# A Helical Minibinder and Its Variants against a Paenibacillus CARDB Protein

The target was a CARDB protein from Paenibacillus: MTLVKYSTGPVENAINTVTVPGESRTFFAKAVNNGSSNATVRVRLFRLNGAKTLVSTFTFTLAPGSSSFRVLNVANLVQFEVEYTTNSEHVLVSGWGKNATGRLVAAHRFSPTELAKKSFGKHSKHYKHYKHYKKH

The starting binder had 75 residues: SAEEALAEARQIIREAFTEAGVDDEEGFERLVALAREAKERKSVALEQQVFQLTDDYGPNFSDEKFFRLVDLLMN

Structure prediction before any mutation:
Amino acid sequence: MTLVKYSTGPVENAINTVTVPGESRTFFAKAVNNGSSNATVRVRLFRLNGAKTLVSTFTFTLAPGSSSFRVLNVANLVQFEVEYTTNSEHVLVSGWGKNATGRLVAAHRFSPTELAKKSFGKHSKHYKHYKHYKKH
Amino acid sequence: SAEEALAEARQIIREAFTEAGVDDEEGFERLVALAREAKERKSVALEQQVFQLTDDYGPNFSDEKFFRLVDLLMN
């Protein structure tokens, strides 16, 4: 079993200053299972304020060919990180922030290729040591 | 075997409760019983309930332990 982790990295969410949170009010964490077996996705929201503190966790299972999403409350966070963990390399994930009027916040759009990715063998461990990067 | 997988699942849940500082034997036994039922009935809906309870009981329920539990329930 291979675990795959995706991350937004740190996301700036302050309005005008670092002390006024909520440029995005909600963050839509989305997933689709392009594989042939059930997959499980765990989504974790962290507050970043000098420490990385878990705010919430959401978990769901996706049948083959299905999609789902969870709406994360980020309204009170000046800076946050979203992590996705899944047991399938065939799950694609994305993230989309929306403001108080429900409009997409362009700066808080994370396509699958914009998320940092890490894969593990049968354990949730550190990255393997690779000499190769994107080109092979 | 199924019984061996459920015994390992029980141990994983116990370790997670200990690491999270959760001292709730009724909650522990409820989660274990639900995991057993989910596996025996092969029910995705019951699996989701197991996952929701793990999220509620242990915000520090590690990814390694959690996904090991997922593997035991699914196969």

The site lay mainly on the target's β-strands, where threonines T40, T57, T59 and T85 accompanied the basic residues K5, R42 and R44. Threonine offers both a hydroxyl for hydrogen bonding and a methyl group for packing, while arginine offers a positive charge on a long stem that can lie against nonpolar groups.

From the binder's third helix, Q48, F51 and D55 met target T59. The following loop reached target L54, R42 and R44. From the fourth helix, D63 formed salt bridges, and F66, F67, V70 and M74 supplied nonpolar contacts.

All structures and binding outcomes here were computed predictions, and none was measured. Every swap was made in the binder, starting from the baseline, meaning the best design up to that point.

## D to P at position 55, F to A at position 67

Swapping D to P at position 55 and F to A at position 67 made the modelled interaction much weaker. D55 had hydrogen-bonded to target T59, and F67 had covered a patch including target L3, T40 and T85. The variant could not be placed reliably. Proline may have distorted the helix, and alanine may have left the patch bare. The starting design remained the baseline.

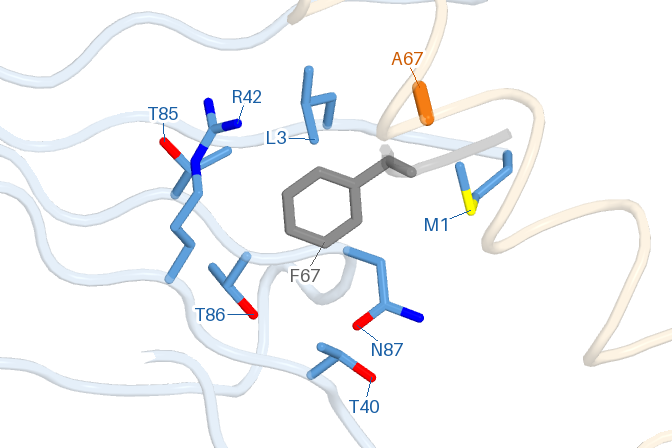
F to A at position 67, with the old side chain gray, the new one orange, and target residues including L3, T40 and T85 blue. The close-ups each come from a single predicted structure, whose polar contacts are dashed; a bond that most other predictions lack is treated as absent in the text.

## V to H at position 44, P to E at position 59

With V to H at position 44 and P to E at position 59, predicted binding was essentially unchanged. H44 grazed target N38, where valine had lacked a steady partner, and binder Q48 gained a hydrogen bond to target T61. E59 rested against target L54 as proline had, suggesting that this contact needed no particular side chain. Neither swap was kept.

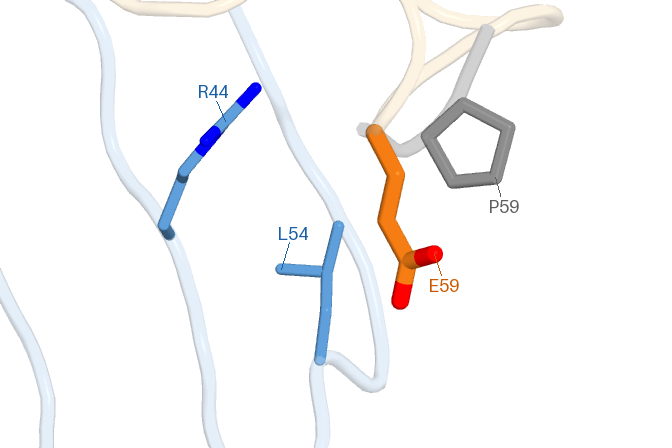
P to E at position 59 beside target R44 and L54, with the old binder superimposed on the new pose.

## S to N at position 62, E to I at position 64

The predicted effect of S to N at position 62 and E to I at position 64 was neutral. Residue 62 only brushed target R42 in either form. I64 came lightly against target L3 and F120, and binder D63 also met F120, but these additions apparently counted for little. The baseline stood.

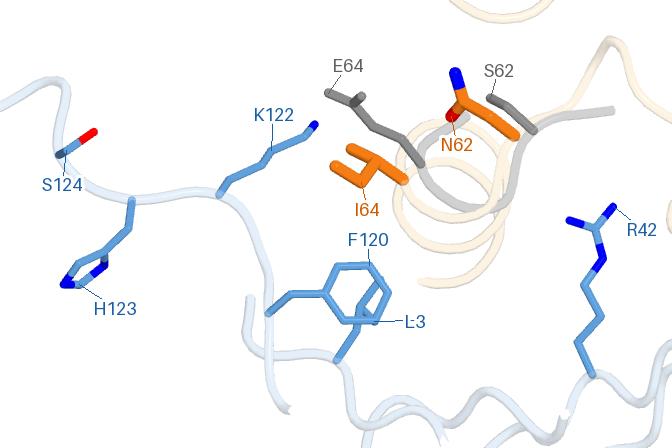
S to N at position 62 and E to I at position 64, with target residues including L3, R42 and F120.

## N to Y at position 60, D to N at position 63

Changing N to Y at position 60 and D to N at position 63 brought a large predicted loss. N60 had made no steady contact, whereas D63 had formed salt bridges with target K5 and R42 and a hydrogen bond with T85. Asparagine has a similar shape but no charge, so lost attraction was a plausible cause. The variant's placement was uncertain, and it was dropped.

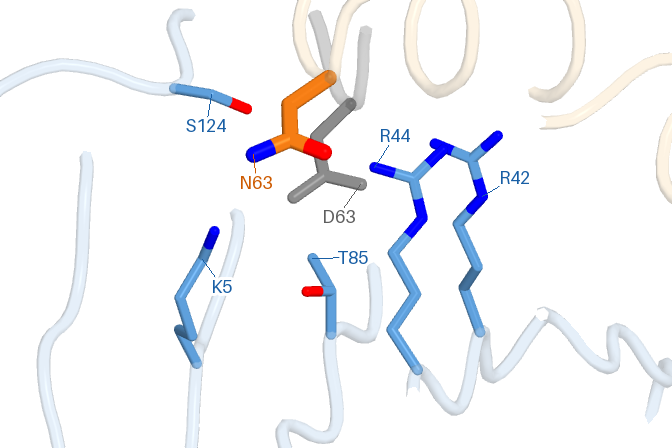
D to N at position 63, overlaid on the earlier pose near target K5, R42, R44 and T85.

## S to Q at position 62, F to H at position 67

The design with S to Q at position 62 and F to H at position 67 had a far weaker modelled interaction and was set aside. No dependable arrangement emerged. S62 had been marginal to the interface, so suspicion fell on histidine, whose smaller, more polar ring may have fitted poorly where F67 had lain.

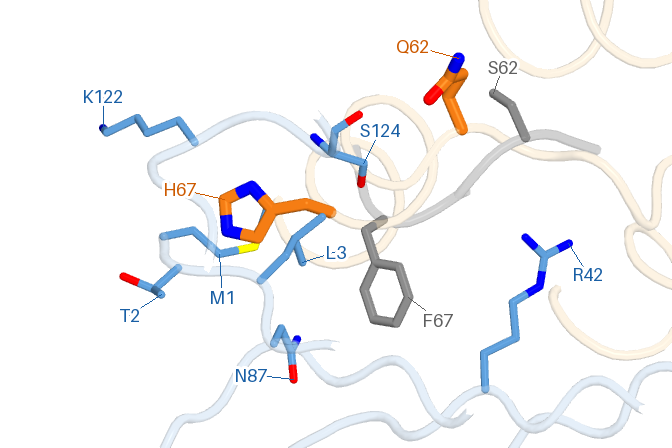
F to H at position 67 and S to Q at position 62, overlaid on the earlier pose near target L3, R42 and N87.

## E to P at position 64, F to I at position 67

For E to P at position 64 with F to I at position 67, the predicted effect was negative. I67 touched target M1, L3 and N87 but no longer reached T40, R42, T85 or T86, and binder D63 lost its packing against T85. New contacts, including those of P64 with target Y127 and K131, apparently did not compensate. The baseline was retained.

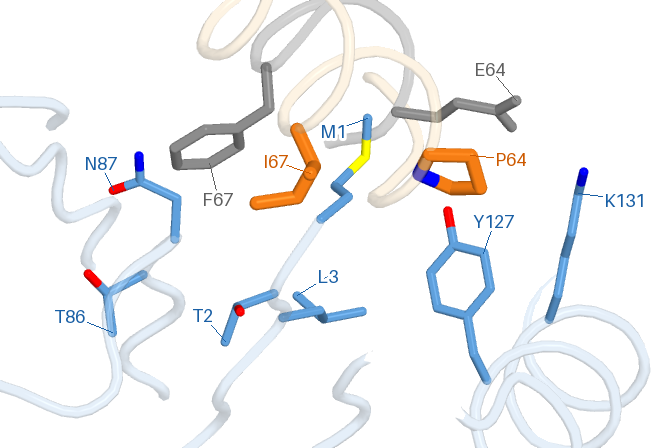
F to I at position 67 and E to P at position 64, with target residues including L3, N87, Y127 and K131.

## F to K at position 61, S to W at position 62

A predicted loss followed F to K at position 61 and S to W at position 62. The backbone of F61 had hydrogen-bonded to target R42 and R44. Lysine may have been repelled by those arginines, or tryptophan may have crowded the loop, but there was no reliable structure to decide between them. Both swaps were discarded.

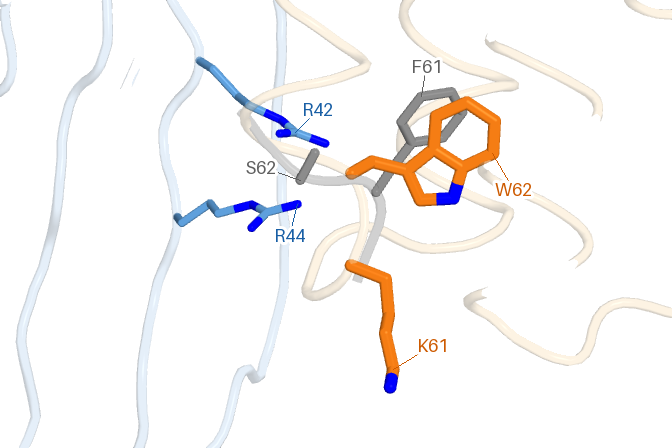
F to K at position 61 and S to W at position 62, overlaid on the earlier pose beside target R42 and R44.

## P to Y at position 59, N to Y at position 60

Swapping P to Y at position 59 and N to Y at position 60 left the modelled interaction about the same, and the baseline stayed. Y59 preserved the contact with target L54, while Y60, like asparagine, found no lasting partner. Its tolerance here suggested that the earlier loss involving Y60 had come from the accompanying swap at position 63.

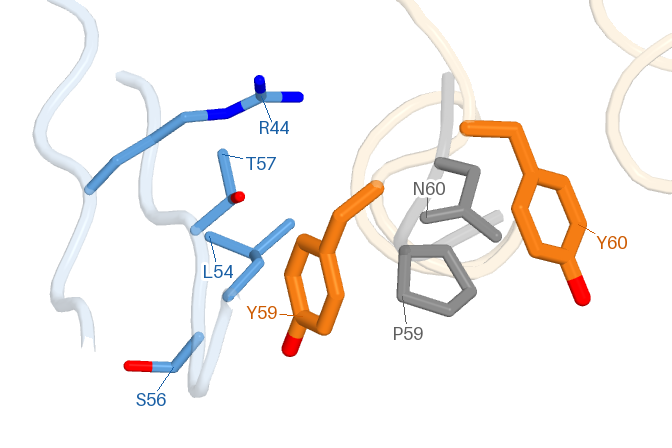
P to Y at position 59 and N to Y at position 60, with target R44, L54, S56 and T57.

## V to H at position 44, F to T at position 67

Together, V to H at position 44 and F to T at position 67 gave neither a clear predicted gain nor a loss. T67 gave up the broad phenylalanine contact and met only target M1. However, binder H44, Q48 and F51 all engaged target T61, and F51 also reached T40. Closer contact along the third helix may have offset the missing ring. The design was not adopted.

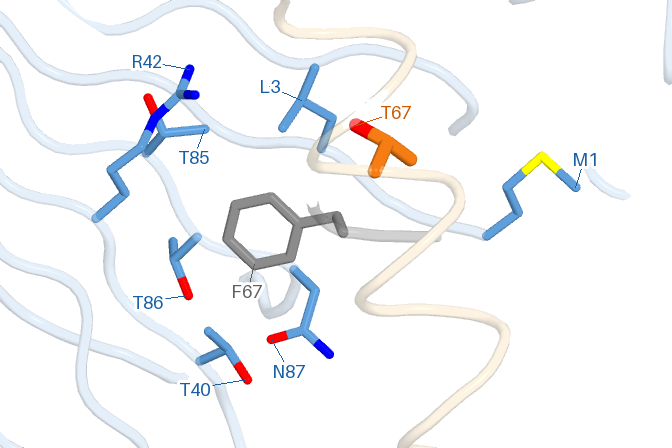
F to T at position 67, with target residues including M1, L3, T40 and T85.

## P to W at position 59, D to N at position 63

The modelled interaction became much weaker with P to W at position 59 and D to N at position 63. The variant had no trustworthy placement and was rejected. Position 59 had already accepted glutamate and tyrosine, while both designs carrying N63 had fared badly, pointing again to the charge facing target K5 and R42.

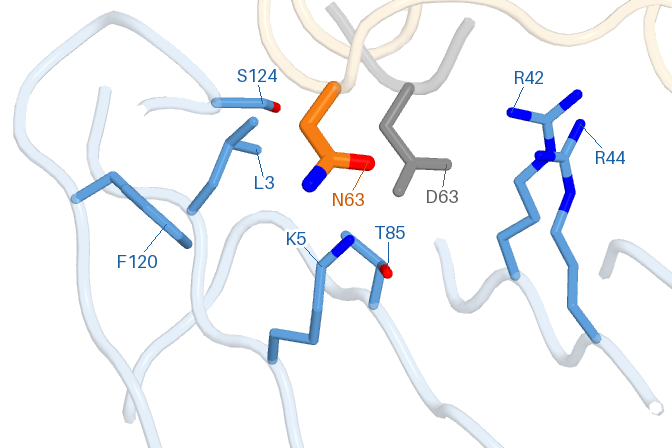
D to N at position 63, superimposed on the earlier pose among target residues including K5, R42 and T85.

## E to Q at position 64, F to Q at position 66

Changing E to Q at position 64 and F to Q at position 66 had a negative predicted effect, leaving the baseline in place. E64 had lacked a steady contact, but F66 had lain against target R42 and T59. A flexible amide probably replaced that flat surface poorly, although the new contacts could not be established.

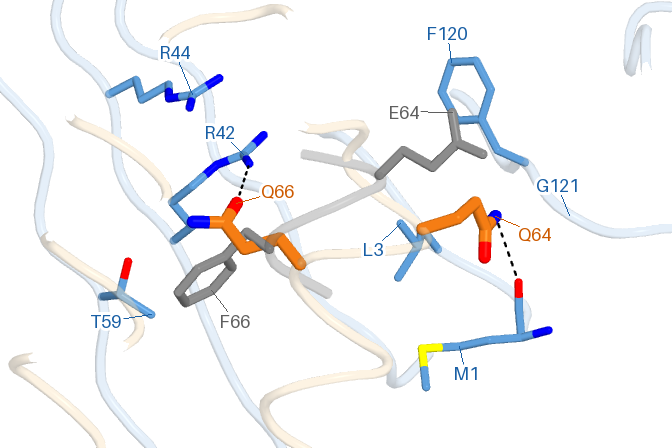
F to Q at position 66 and E to Q at position 64, with target residues including R42, T59 and F120.

## Q to F at position 48, D to Y at position 55

The pairing of Q to F at position 48 and D to Y at position 55 produced a large predicted loss and was not kept. Both original residues had hydrogen-bonded to the backbone of target T59. Exposed strand backbone generally suits well-placed polar partners, and bulky rings may have blocked that pairing. The modelled complex was too uncertain to confirm this.

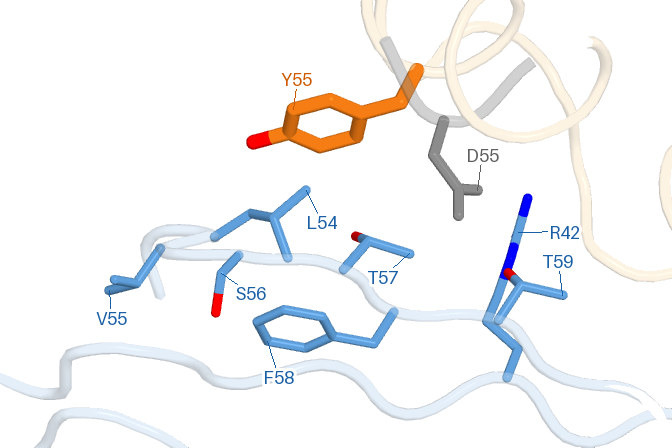
D to Y at position 55, with target residues including R42, T57 and T59.

## F to Y at position 51, F to L at position 61

With F to Y at position 51 and F to L at position 61, the modelled interaction became much stronger. Y51 added target T40 to the existing T59 contact, and L61 kept the backbone hydrogen bond to target R42 but not to R44. Binder Q52 took over from D55 in bonding to the target T59 backbone, while Q48 settled against target F60 and T61.

The third helix seemed to have found a better seat along the strand, though neither swap could be credited alone. This design became the baseline.

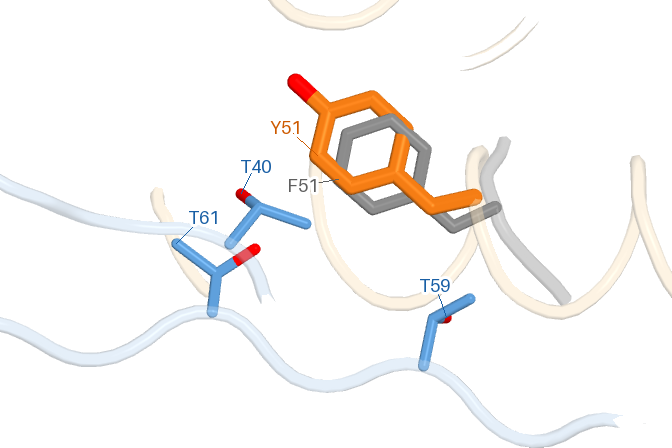
F to Y at position 51, with target T40, T59 and T61.

## V to L at position 44, N to Q at position 60

A predicted gain followed V to L at position 44 and N to Q at position 60. In the baseline, V44 had touched only target T61, and the longer leucine also reached N38 and A63. Binder Q48 and Q52 gained hydrogen bonds to target T61 and T59, respectively, and Y51 shifted from T59 to T61. Residue 60 still only skimmed target R44 and L54, making leucine's reach the likelier explanation. Both swaps were carried forward.

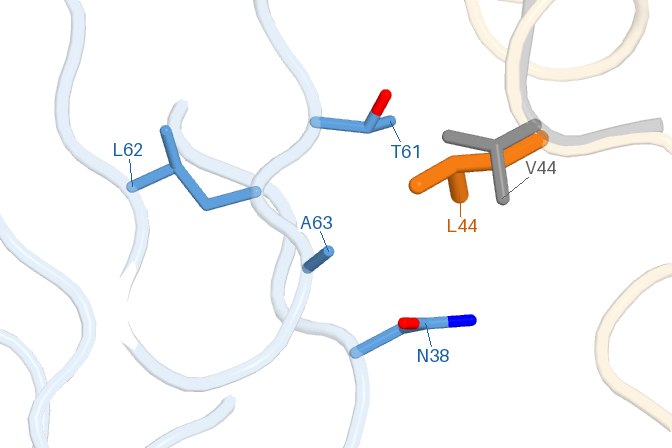
V to L at position 44, with target N38, T61, L62 and A63.

## D to L at position 55, F to M at position 67

The predicted effect of D to L at position 55 and F to M at position 67 was strongly negative. By this stage D55 formed a salt bridge with target R42, which leucine could not supply. Methionine, though nonpolar, lacked the ring that had spanned the patch around target L3 and T85. Either change could have mattered, and no reliable placement was obtained. The baseline held.

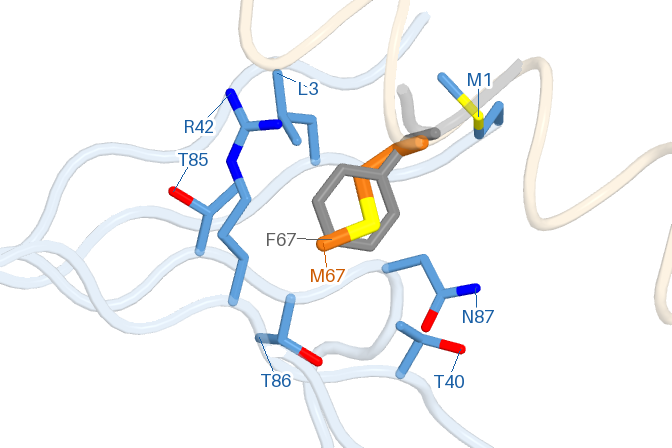
F to M at position 67, with target residues including L3, R42, T85 and N87.

## Q to E at position 52, F to E at position 66

Swapping Q to E at position 52 and F to E at position 66 greatly weakened the modelled interaction. E52 lost the hydrogen bonds to target T59 and merely grazed R70. E66 gained a salt bridge with target R42 but left T59, while binder D55 lost its own bridge to R42 and D63 parted from target T85. The added acid thus seemed to displace existing interactions, despite the basic surface. Neither swap was retained.

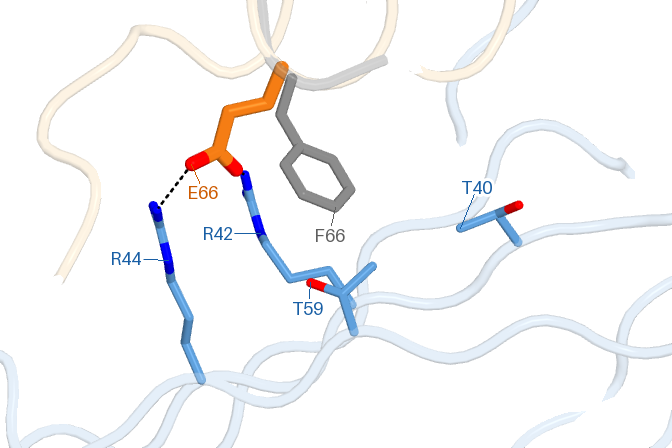
F to E at position 66, with target T40, R42, R44 and T59.

## E to W at position 47, Y to F at position 51

For E to W at position 47 with Y to F at position 51, the predicted effect was positive. W47 brushed target N38, where glutamate had made no steady contact, and the restored F51 touched target T40 and T61 more lightly than tyrosine had. Binder D55 gained packing against target T59, and M74 against N38, but L44 lost target A63 and Q48 lost a hydrogen bond to T61. These mixed changes did not clearly explain the result. Both swaps were kept.

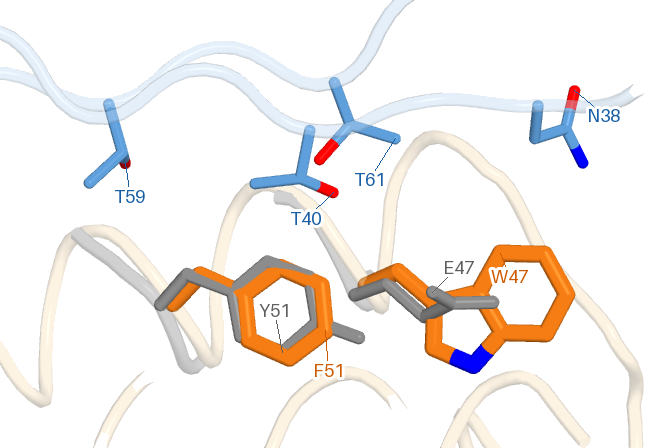
Y to F at position 51 and E to W at position 47, with target N38, T40, T59 and T61.

## D to L at position 63, M to T at position 74

Changing D to L at position 63 and M to T at position 74 led to a large predicted loss. L63 lay against target L3 and T85 but forfeited the salt bridges to K5, R42 and R44 and the hydrogen bond to T85. The shorter T74 lost methionine's contacts with target N38 and T61. Both changes plausibly contributed, and the baseline was unchanged.

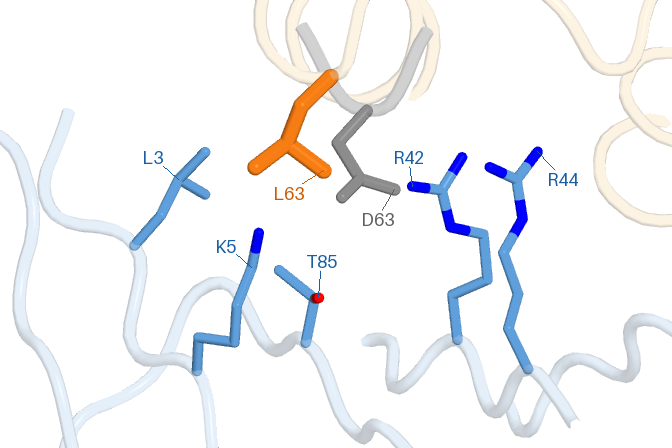
D to L at position 63, with target L3, K5, R42, R44 and T85.

## The resulting design

The best design overall was the one that introduced W47 and restored F51: SAEEALAEARQIIREAFTEAGVDDEEGFERLVALAREAKERKSLALWQQVFQLTDDYGPQLSDEKFFRLVDLLMN

It differed from the start by V to L at position 44, E to W at position 47, N to Q at position 60 and F to L at position 61. Its modelled interaction was much stronger, and its interface was predicted with confidence.

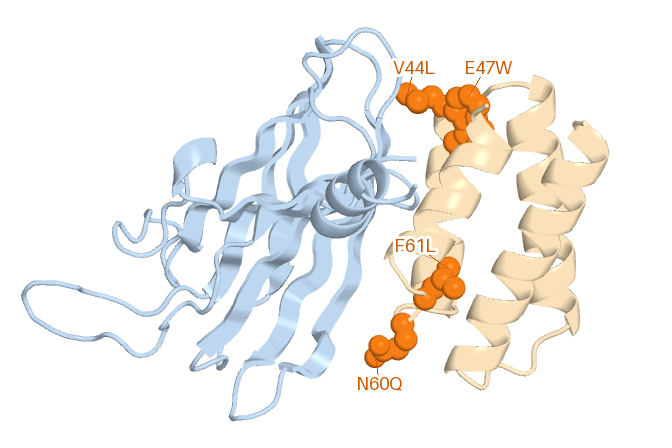
The whole final complex, with the target pale blue, the binder pale orange and side chains differing from the start as orange spheres.

## What the predictions favored

On the binder's fourth helix, the predictions favored aspartate at 63, facing target K5, R42 and R44. Every design that removed this charge did far worse, although each also carried a second swap. Phenylalanine suited 66 and 67, supported by nonpolar V70 and M74. Replacing F67 was tolerated only in a design that also gained contacts around target T61.

On the third helix, the predictions favored polar partners for the strand around target T59: glutamines at 48 and 52, and aspartate at 55, which also paired with target R42. Leucine at 44, tryptophan at 47 and leucine at loop position 61 each accompanied a predicted gain. Position 51 accommodated phenylalanine or tyrosine, and positions 59 and 60 were permissive.

The changes to avoid, as far as paired swaps could show, were neutralizing D63, putting proline or bulky hydrophobic groups in place of the strand's polar partners, removing the rings at 66 or 67 without compensation, and adding acids at 52 and 66 at the expense of existing hydrogen bonds and packing.